A minibinder against the transcriptional regulator SarZ

The starting design is a 90-residue, four-helix minibinder modelled against SarZ, an HTH-type transcriptional regulator from Clostridium. All structures and binding effects described here are inferred by computation, not observed.

Target sequence: MYISKTYRYKESYLSRRFKKYNLSSGSFAYLLALSKNEGISQIQISRDIGNDRAMSARTINKLIEDGVIYKVQDEKDGRAYKLYLTDKGKEILPLVHKEINEIIDFLTKDLTEDEKRITINALKSIFEKSKILRNGENTL

Starting binder: GRREEARRALEASFEVAGSILESADDGSLSRPSEISEFIRRRGLNPGDFADYFIYAAQQPDPERRRLAALLAALDLIASGYLIYRELESS

Predicted complex (target, then binder):
Amino acid sequence: MYISKTYRYKESYLSRRFKKYNLSSGSFAYLLALSKNEGISQIQISRDIGNDRAMSARTINKLIEDGVIYKVQDEKDGRAYKLYLTDKGKEILPLVHKEINEIIDFLTKDLTEDEKRITINALKSIFEKSKILRNGENTL
Amino acid sequence: GRREEARRALEASFEVAGSILESADDGSLSRPSEISEFIRRRGLNPGDFADYFIYAAQQPDPERRRLAALLAALDLIASGYLIYRELESS
């Protein structure tokens, strides 16, 4: 199936690109969230990502061990932590953005601007029609 | 049963994919915890898709945001299909 192969090839490519940083795809979301919101609490980043607390704690601890992020105790709640990028984390983040941008550009480079726009609008139209089927209409 | 669960996972992936595309236009992509909650309420794991919807939400250029959202939506559909195939075959 074309879509599932595209997904797997993208994930494999990114994993190979960041292997030297021990950075997995499960870690990218944490770096991305921090890029716009340094000082975010460990609780709030877990909510943003949608991982459970145990998985978030393991991922955050791994990133700390690898010197990518660090945590500071929250002054208002001594059991809460605020998260920040290290200098290494700040170096890695733009590389993550660049690689994702390059994948998007590579996969769409042979599409015209009209084809990109039409594809997006066609999918949105199909989704809107499908809501009618979900909402219990027996006839079209 | 497992057949019904597989079907629900696939349906949820299309619903979330469509919502991400709509959110790219109306600016609601900027609220990651709301998107994560929406995904979770549909029986999917938001952490599996967080790279894509958080990245899309961070694109200030509307054209770039829409392209990132498109690829995120396609990844959601692909993931729902893989879950469907796995449950159907077991």

Binder helix 4 lays Leu67, Leu70 and Leu71 against a hydrophobic surface that includes target Ile104, Leu107 and Ile120, then runs on to the target's N-terminal helix. Helix 3 sits between target Leu32, Ile49 and Ile100, helix 2 meets target Asp48, and helix 1 forms salt bridges with target Lys124 and Arg134. Each step edits the reference, meaning the most favored binder up to that point.

Gly18→Phe + Asp75→Trp is expected to hurt. Phe18 reaches target Leu123, Lys124 and Phe127, but Trp75 gives up a salt bridge to target Lys10, and binder Asp25 loses its bridge to target Lys124. The added bulk may cost more in charge pairing than it returns, though neither edit is tested alone.

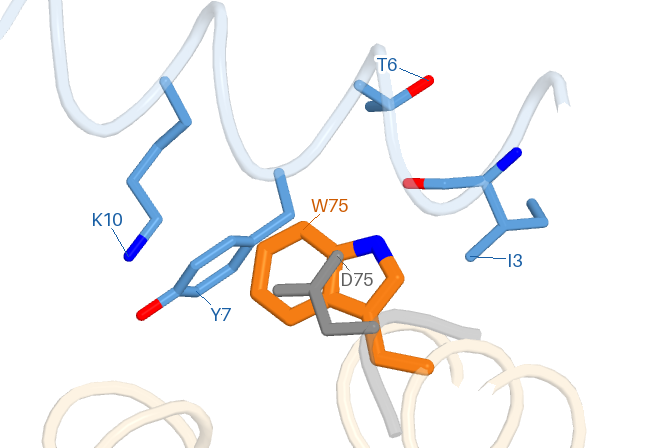
Asp75→Trp beside target Ile3, Tyr7 and Lys10, with the old side chain gray, the new one orange and target residues blue. Throughout, dashed lines are the polar contacts of just the one model drawn; the text follows the consensus of the predictions, so the two can differ.

Leu82→Glu leaves predicted affinity about the same. This helix 4 position exchanges contact with target Ser4 for a salt bridge to target Arg8, apparently an even trade.

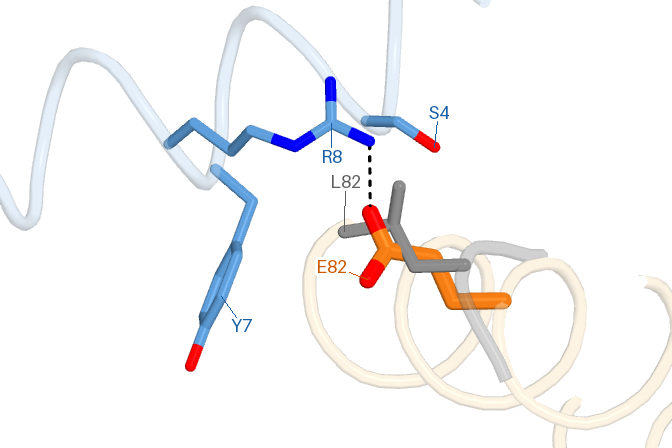
Leu82→Glu with target Ser4, Tyr7 and Arg8.

Ser19→Val + Leu70→Asp is predicted to destabilize the complex severely, and the binder can no longer be placed reliably. Ser19 has no consistent target contact, whereas Leu70 rests against target Thr119 and Ile120. A carboxylate on that largely nonpolar surface is the likelier culprit, but the pair cannot be separated.

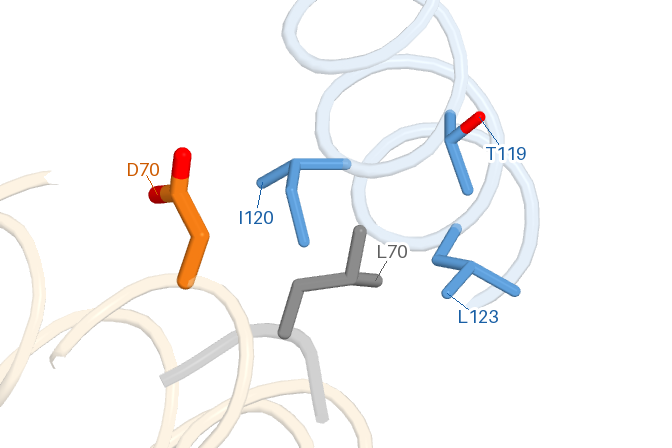
Leu70→Asp with target Thr119, Ile120 and Leu123.

Leu74→Phe makes little difference to the calculation. The leucine in helix 4 only grazes target Ile3 and Leu123, and the ring settles more fully against Leu123. There seems to be room here, with little reward for filling it.

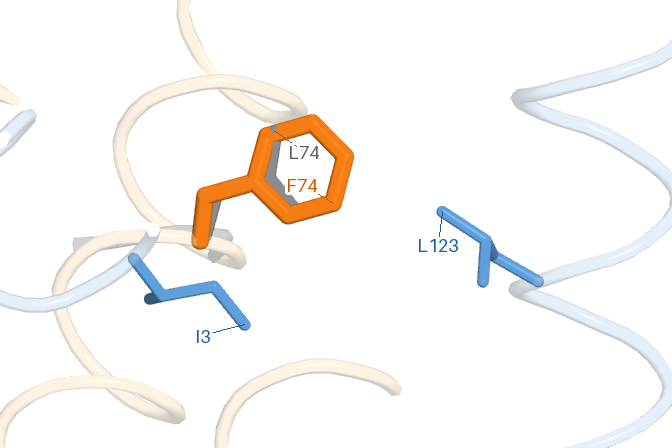
Leu74→Phe with target Ile3 and Leu123.

Asp25→Gln + Gly47→Thr gives a poorer predicted binder, whose placement is uncertain. Gln25 cannot keep the salt bridge to target Lys124. Gly47, in helix 3, hydrogen-bonds backbone to backbone with target Ile49, where a β-branched side chain might crowd the approach. Either change could be responsible.

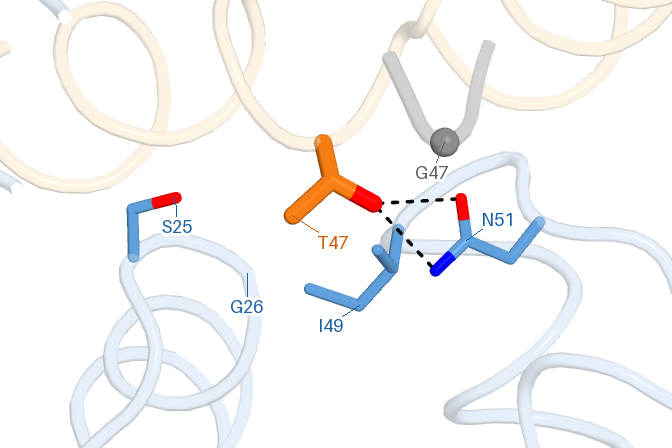
Gly47→Thr with target Ser25, Gly26, Ile49 and Asn51.

Leu71→Lys is strongly disfavored by the calculation, which finds no dependable binding arrangement. Leu71 lies against target Ile104 and Leu107, and burying a charge among those hydrocarbons is probably too costly.

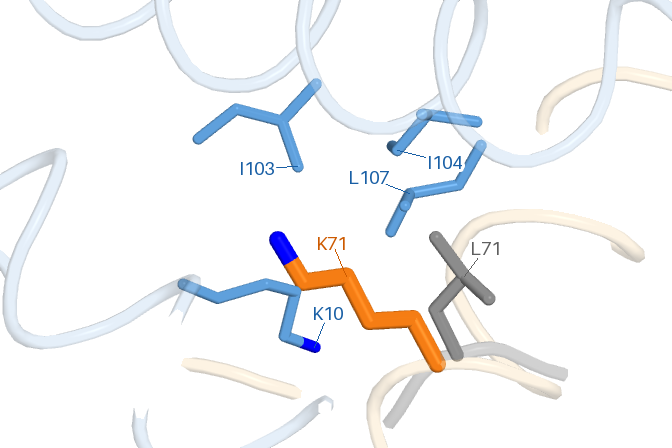
Leu71→Lys, overlaid on the earlier design's pose, with target Lys10, Ile103, Ile104 and Leu107.

With Tyr55→Phe, predicted affinity increases, and this becomes the reference. The helix 3 ring keeps target His97, Ile100 and Ile104 as neighbors and adds Leu32, while losing its hydrogen bond to target Asn101. In so nonpolar a pocket, that bond may not repay the cost of stripping water from the hydroxyl.

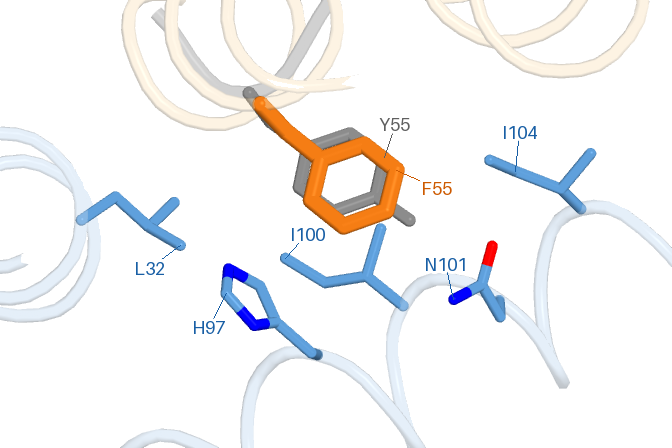
Tyr55→Phe with target Leu32, His97, Ile100, Asn101 and Ile104.

Glu63→Asp + Leu82→Ile is expected to have little effect, so it is not kept. The shorter Asp63 withdraws from the like-charged target Glu113, and Ile82 touches target Ser4 as leucine does. Neither helix 4 edit gains a new partner.

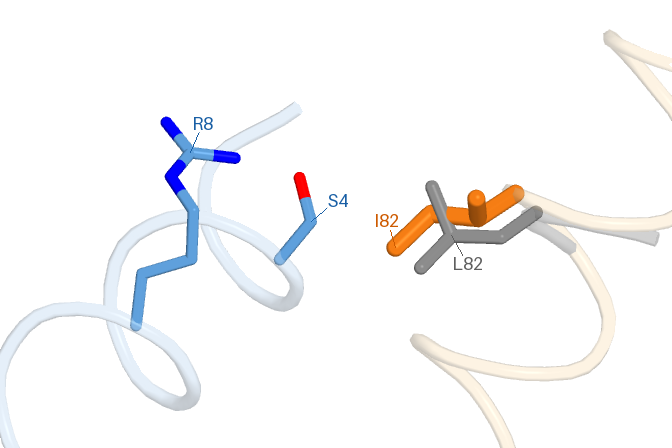
Leu82→Ile with target Ser4 and Arg8.

Glu22→Trp also leaves the prediction essentially unchanged. It takes a helix 1 negative charge away from target Glu128 and lays an indole against target Lys124, which suggests that this repulsion is no great burden.

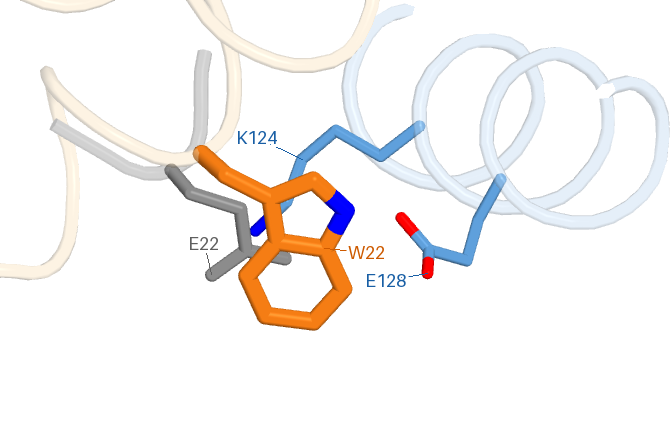
Glu22→Trp with target Lys124 and Glu128.

Tyr52→Phe neither helps nor hurts appreciably in the calculation. The helix 3 ring stays against target Lys10 and Ile100 and trades Ile104 for Ile103, so the hydroxyl appears dispensable.

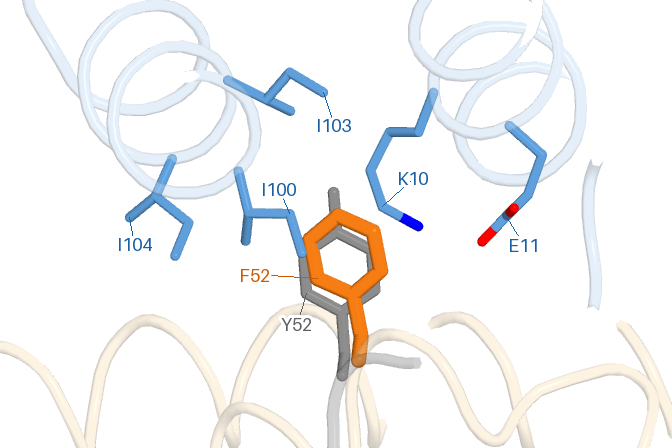
Tyr52→Phe with target Lys10, Glu11, Ile100, Ile103 and Ile104.

Tyr52→Lys is predicted to stabilize the complex and is carried forward. The lysine gives up the ring's hydrophobic contacts and sits near target Lys10, but forms a salt bridge with target Glu11. Binder Asp51 also ceases to lie close to Glu11, and binder Glu22 pairs with target Lys131. Since the two aromatics perform alike, better charge matching is the plausible gain.

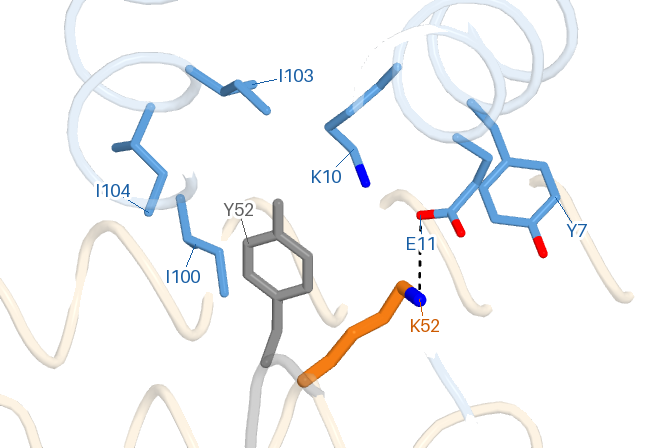
Tyr52→Lys with target Tyr7, Lys10, Glu11, Ile100, Ile103 and Ile104.

Leu21→Phe + Tyr81→Asn lowers predicted affinity. In helix 1, Phe21 keeps target Lys124 but exchanges Phe127 for Ile120. In helix 4, Asn81 still touches target Met1 and hydrogen-bonds to Ser4, with a much smaller side chain. Poorer nonpolar fit at either site could explain the loss.

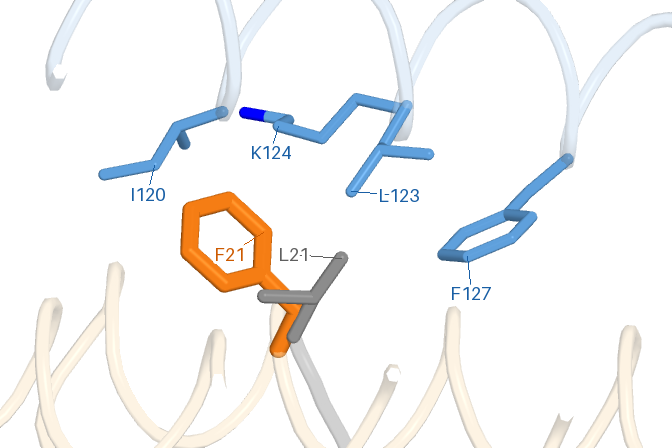
Leu21→Phe with target Ile120, Leu123, Lys124 and Phe127.

Glu15→Asn + Pro46→Phe is expected to hurt badly. Asn15 merely brushes target Arg134, where glutamate makes a salt bridge, and Phe46 loses the proline's contact with target Gly50. Binder Arg40 also loses its hydrogen bond to the Gly50 backbone. Two separate parts of the interface are disturbed, and the blame cannot be apportioned.

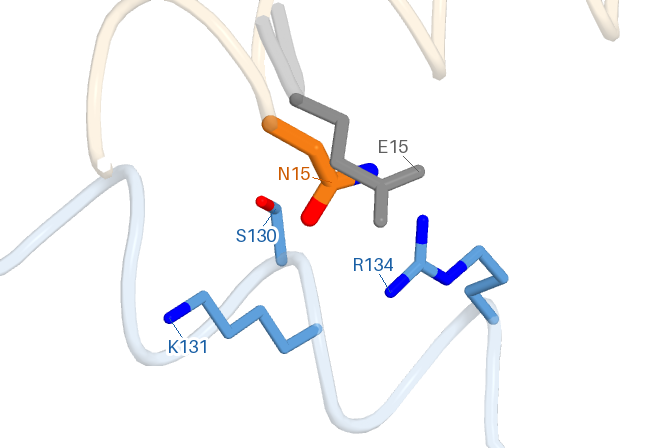
Glu15→Asn with target Ser130, Lys131 and Arg134.

Leu82→Glu, now on the reference carrying Phe55 and Lys52, is again neutral in the calculation. A salt bridge to target Arg8 and a hydrogen bond to Ser4 replace leucine's contacts with target Ser4 and Tyr7. Water probably competes well for such polar partners.

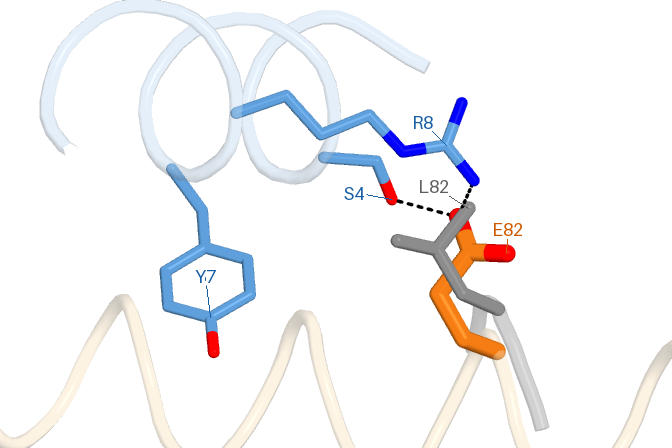
Leu82→Glu with target Ser4, Tyr7 and Arg8.

Asp51→Phe + Ile77→Leu is a poorer predicted binder. Where the helix 3 aspartate touches target Ala29, Phe51 reaches a broad pocket that includes target Leu14, Phe18, Leu32 and Ile100. Meanwhile binder Phe55 loses target Leu32, and Leu77 loses target Phe127 and loosens against Ile3. The new ring may displace useful packing, or the leucine may fit less well.

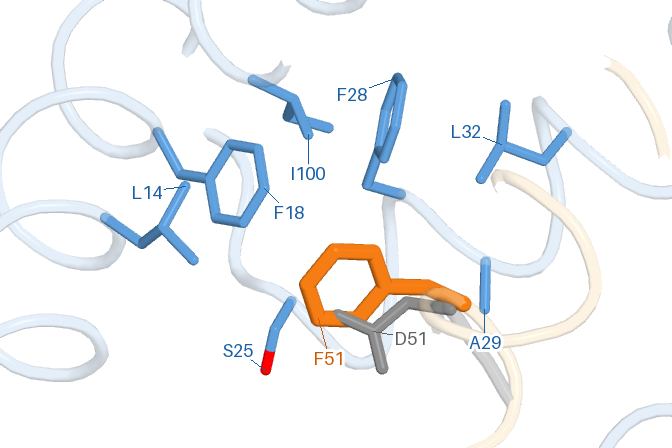
Asp51→Phe with target Leu14, Phe18, Ser25, Phe28, Ala29, Leu32 and Ile100.

Gly47→Ala + Ile54→Leu is favored by the calculation and becomes the reference. Ala47 keeps the backbone hydrogen bond to target Ile49 and adds contact with Asn51. Leu54 adds target Ala29 to Leu32 and Ala33, although binder Phe55 lets go of Leu32. Both residues suit a helix better than those they replace, so helix 3 may gain stability as well as fit, with the credit unresolved between them.

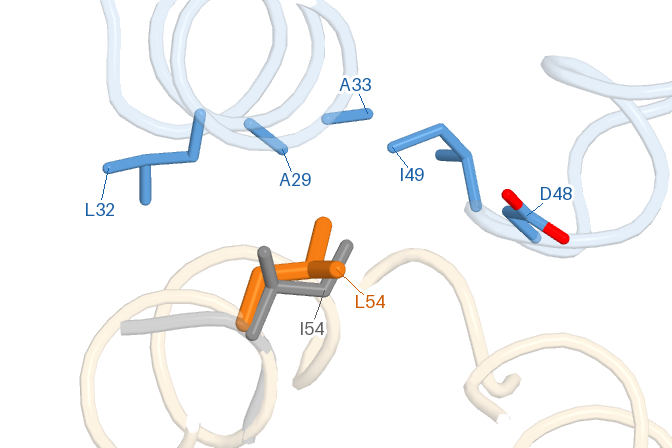
Ile54→Leu with target Ala29, Leu32, Ala33, Asp48 and Ile49.

With Phe53→Ser, predicted affinity decreases sharply. This helix 3 ring makes only glancing contact with target Asp48, too little to explain the result. It may instead support the binder's own core, which would fit the loss of distant contacts from binder Glu15, Ser33 and Leu74.

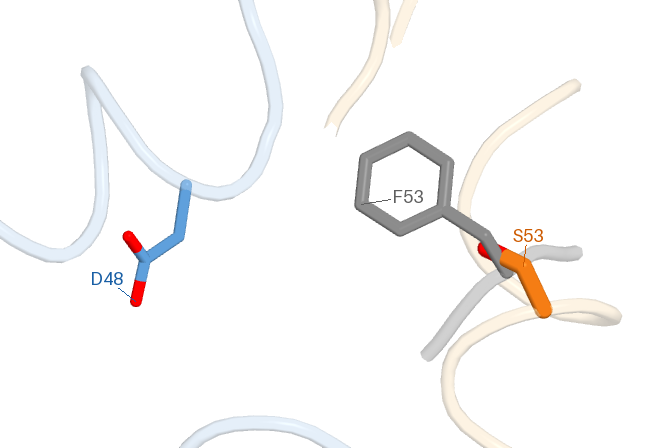
Phe53→Ser with target Asp48.

Glu22→Ser + Gln58→Ser is expected to help, and both edits are kept. Ser22 removes the charge near target Glu128. Ser58 abandons glutamine's contacts with target Leu32, Ser35 and Lys36 but retains a hydrogen bond to target His97, which binder Gln59 now bonds to as well. Because Trp22 removed the same charge without benefit, a closer seating of helix 3 is a tempting explanation, though neither serine is tested alone.

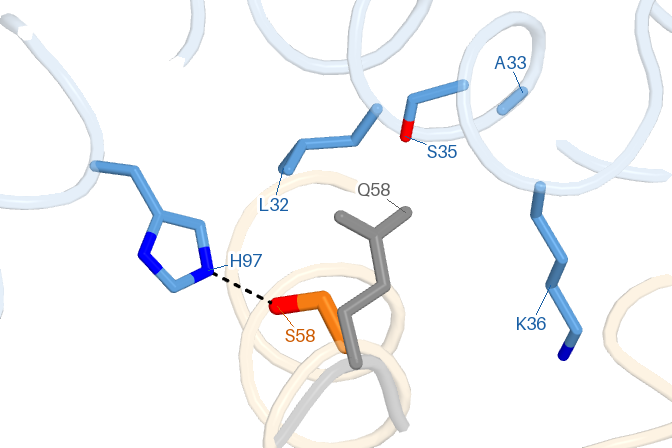
Gln58→Ser with target Leu32, Ala33, Ser35, Lys36 and His97.

Ala17→Gly + Asp25→Ile is predicted to destabilize the complex. Gly17 loses contact with target Phe127 and may loosen helix 1, while Ile25 lies against target Ile120 and Lys124 without the salt bridge. Both attempts to replace Asp25 fare worse, but each comes with a second edit.

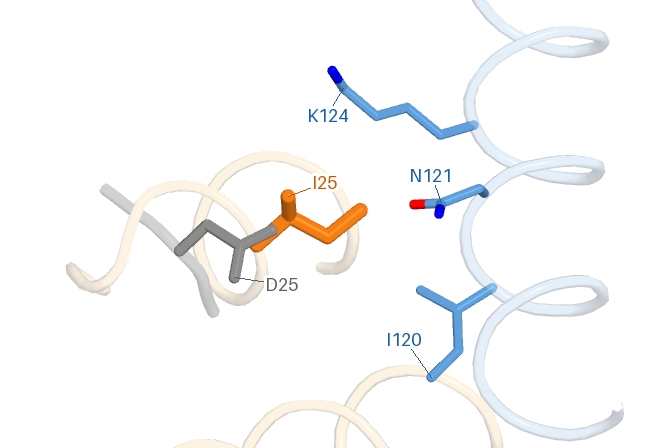
Asp25→Ile with target Ile120, Asn121 and Lys124.

The best design of the run carries Glu22→Ser + Gly47→Ala + Tyr52→Lys + Ile54→Leu + Tyr55→Phe + Gln58→Ser. It is a far better predicted binder than the start, with a confidently modelled interface.

Final binder: GRREEARRALEASFEVAGSILSSADDGSLSRPSEISEFIRRRGLNPADFADKFLFAASQPDPERRRLAALLAALDLIASGYLIYRELESS

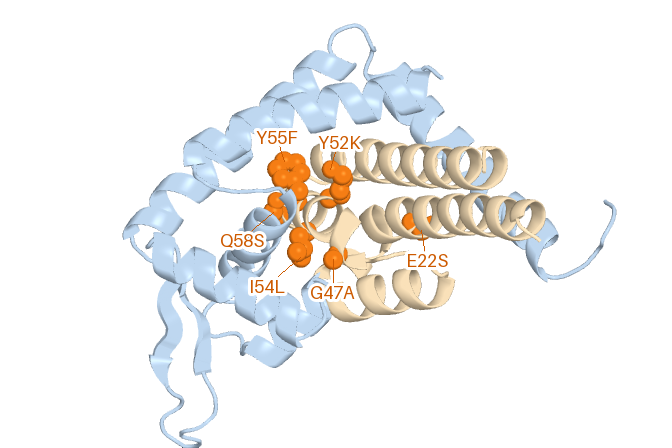
The final complex, with the target pale blue, the binder pale orange and side chains that differ from the start as orange spheres.

For this target, the predictions favor a nonpolar center: binder Leu67, Leu70 and Leu71 over target Ile104 and Ile120, Phe55 against target Ile100 and Ile104, and Leu54 against target Ala29 and Leu32. Around it they favor matched charges, most clearly binder Lys52 with target Glu11. Paired edits also argue for keeping binder Glu15, Asp25 and Asp75 opposite target Arg134, Lys124 and Lys10. Small residues appear to suit binder positions 47 and 58, preserving hydrogen bonds to the target's Ile49 backbone and to His97, while positions 22, 74 and 82 tolerate change.

The calculations disfavor charge at binder position 71 and probably 70, and the replacement of Phe53 with a small polar residue. They give no support to adding large aromatics merely to touch more of the target.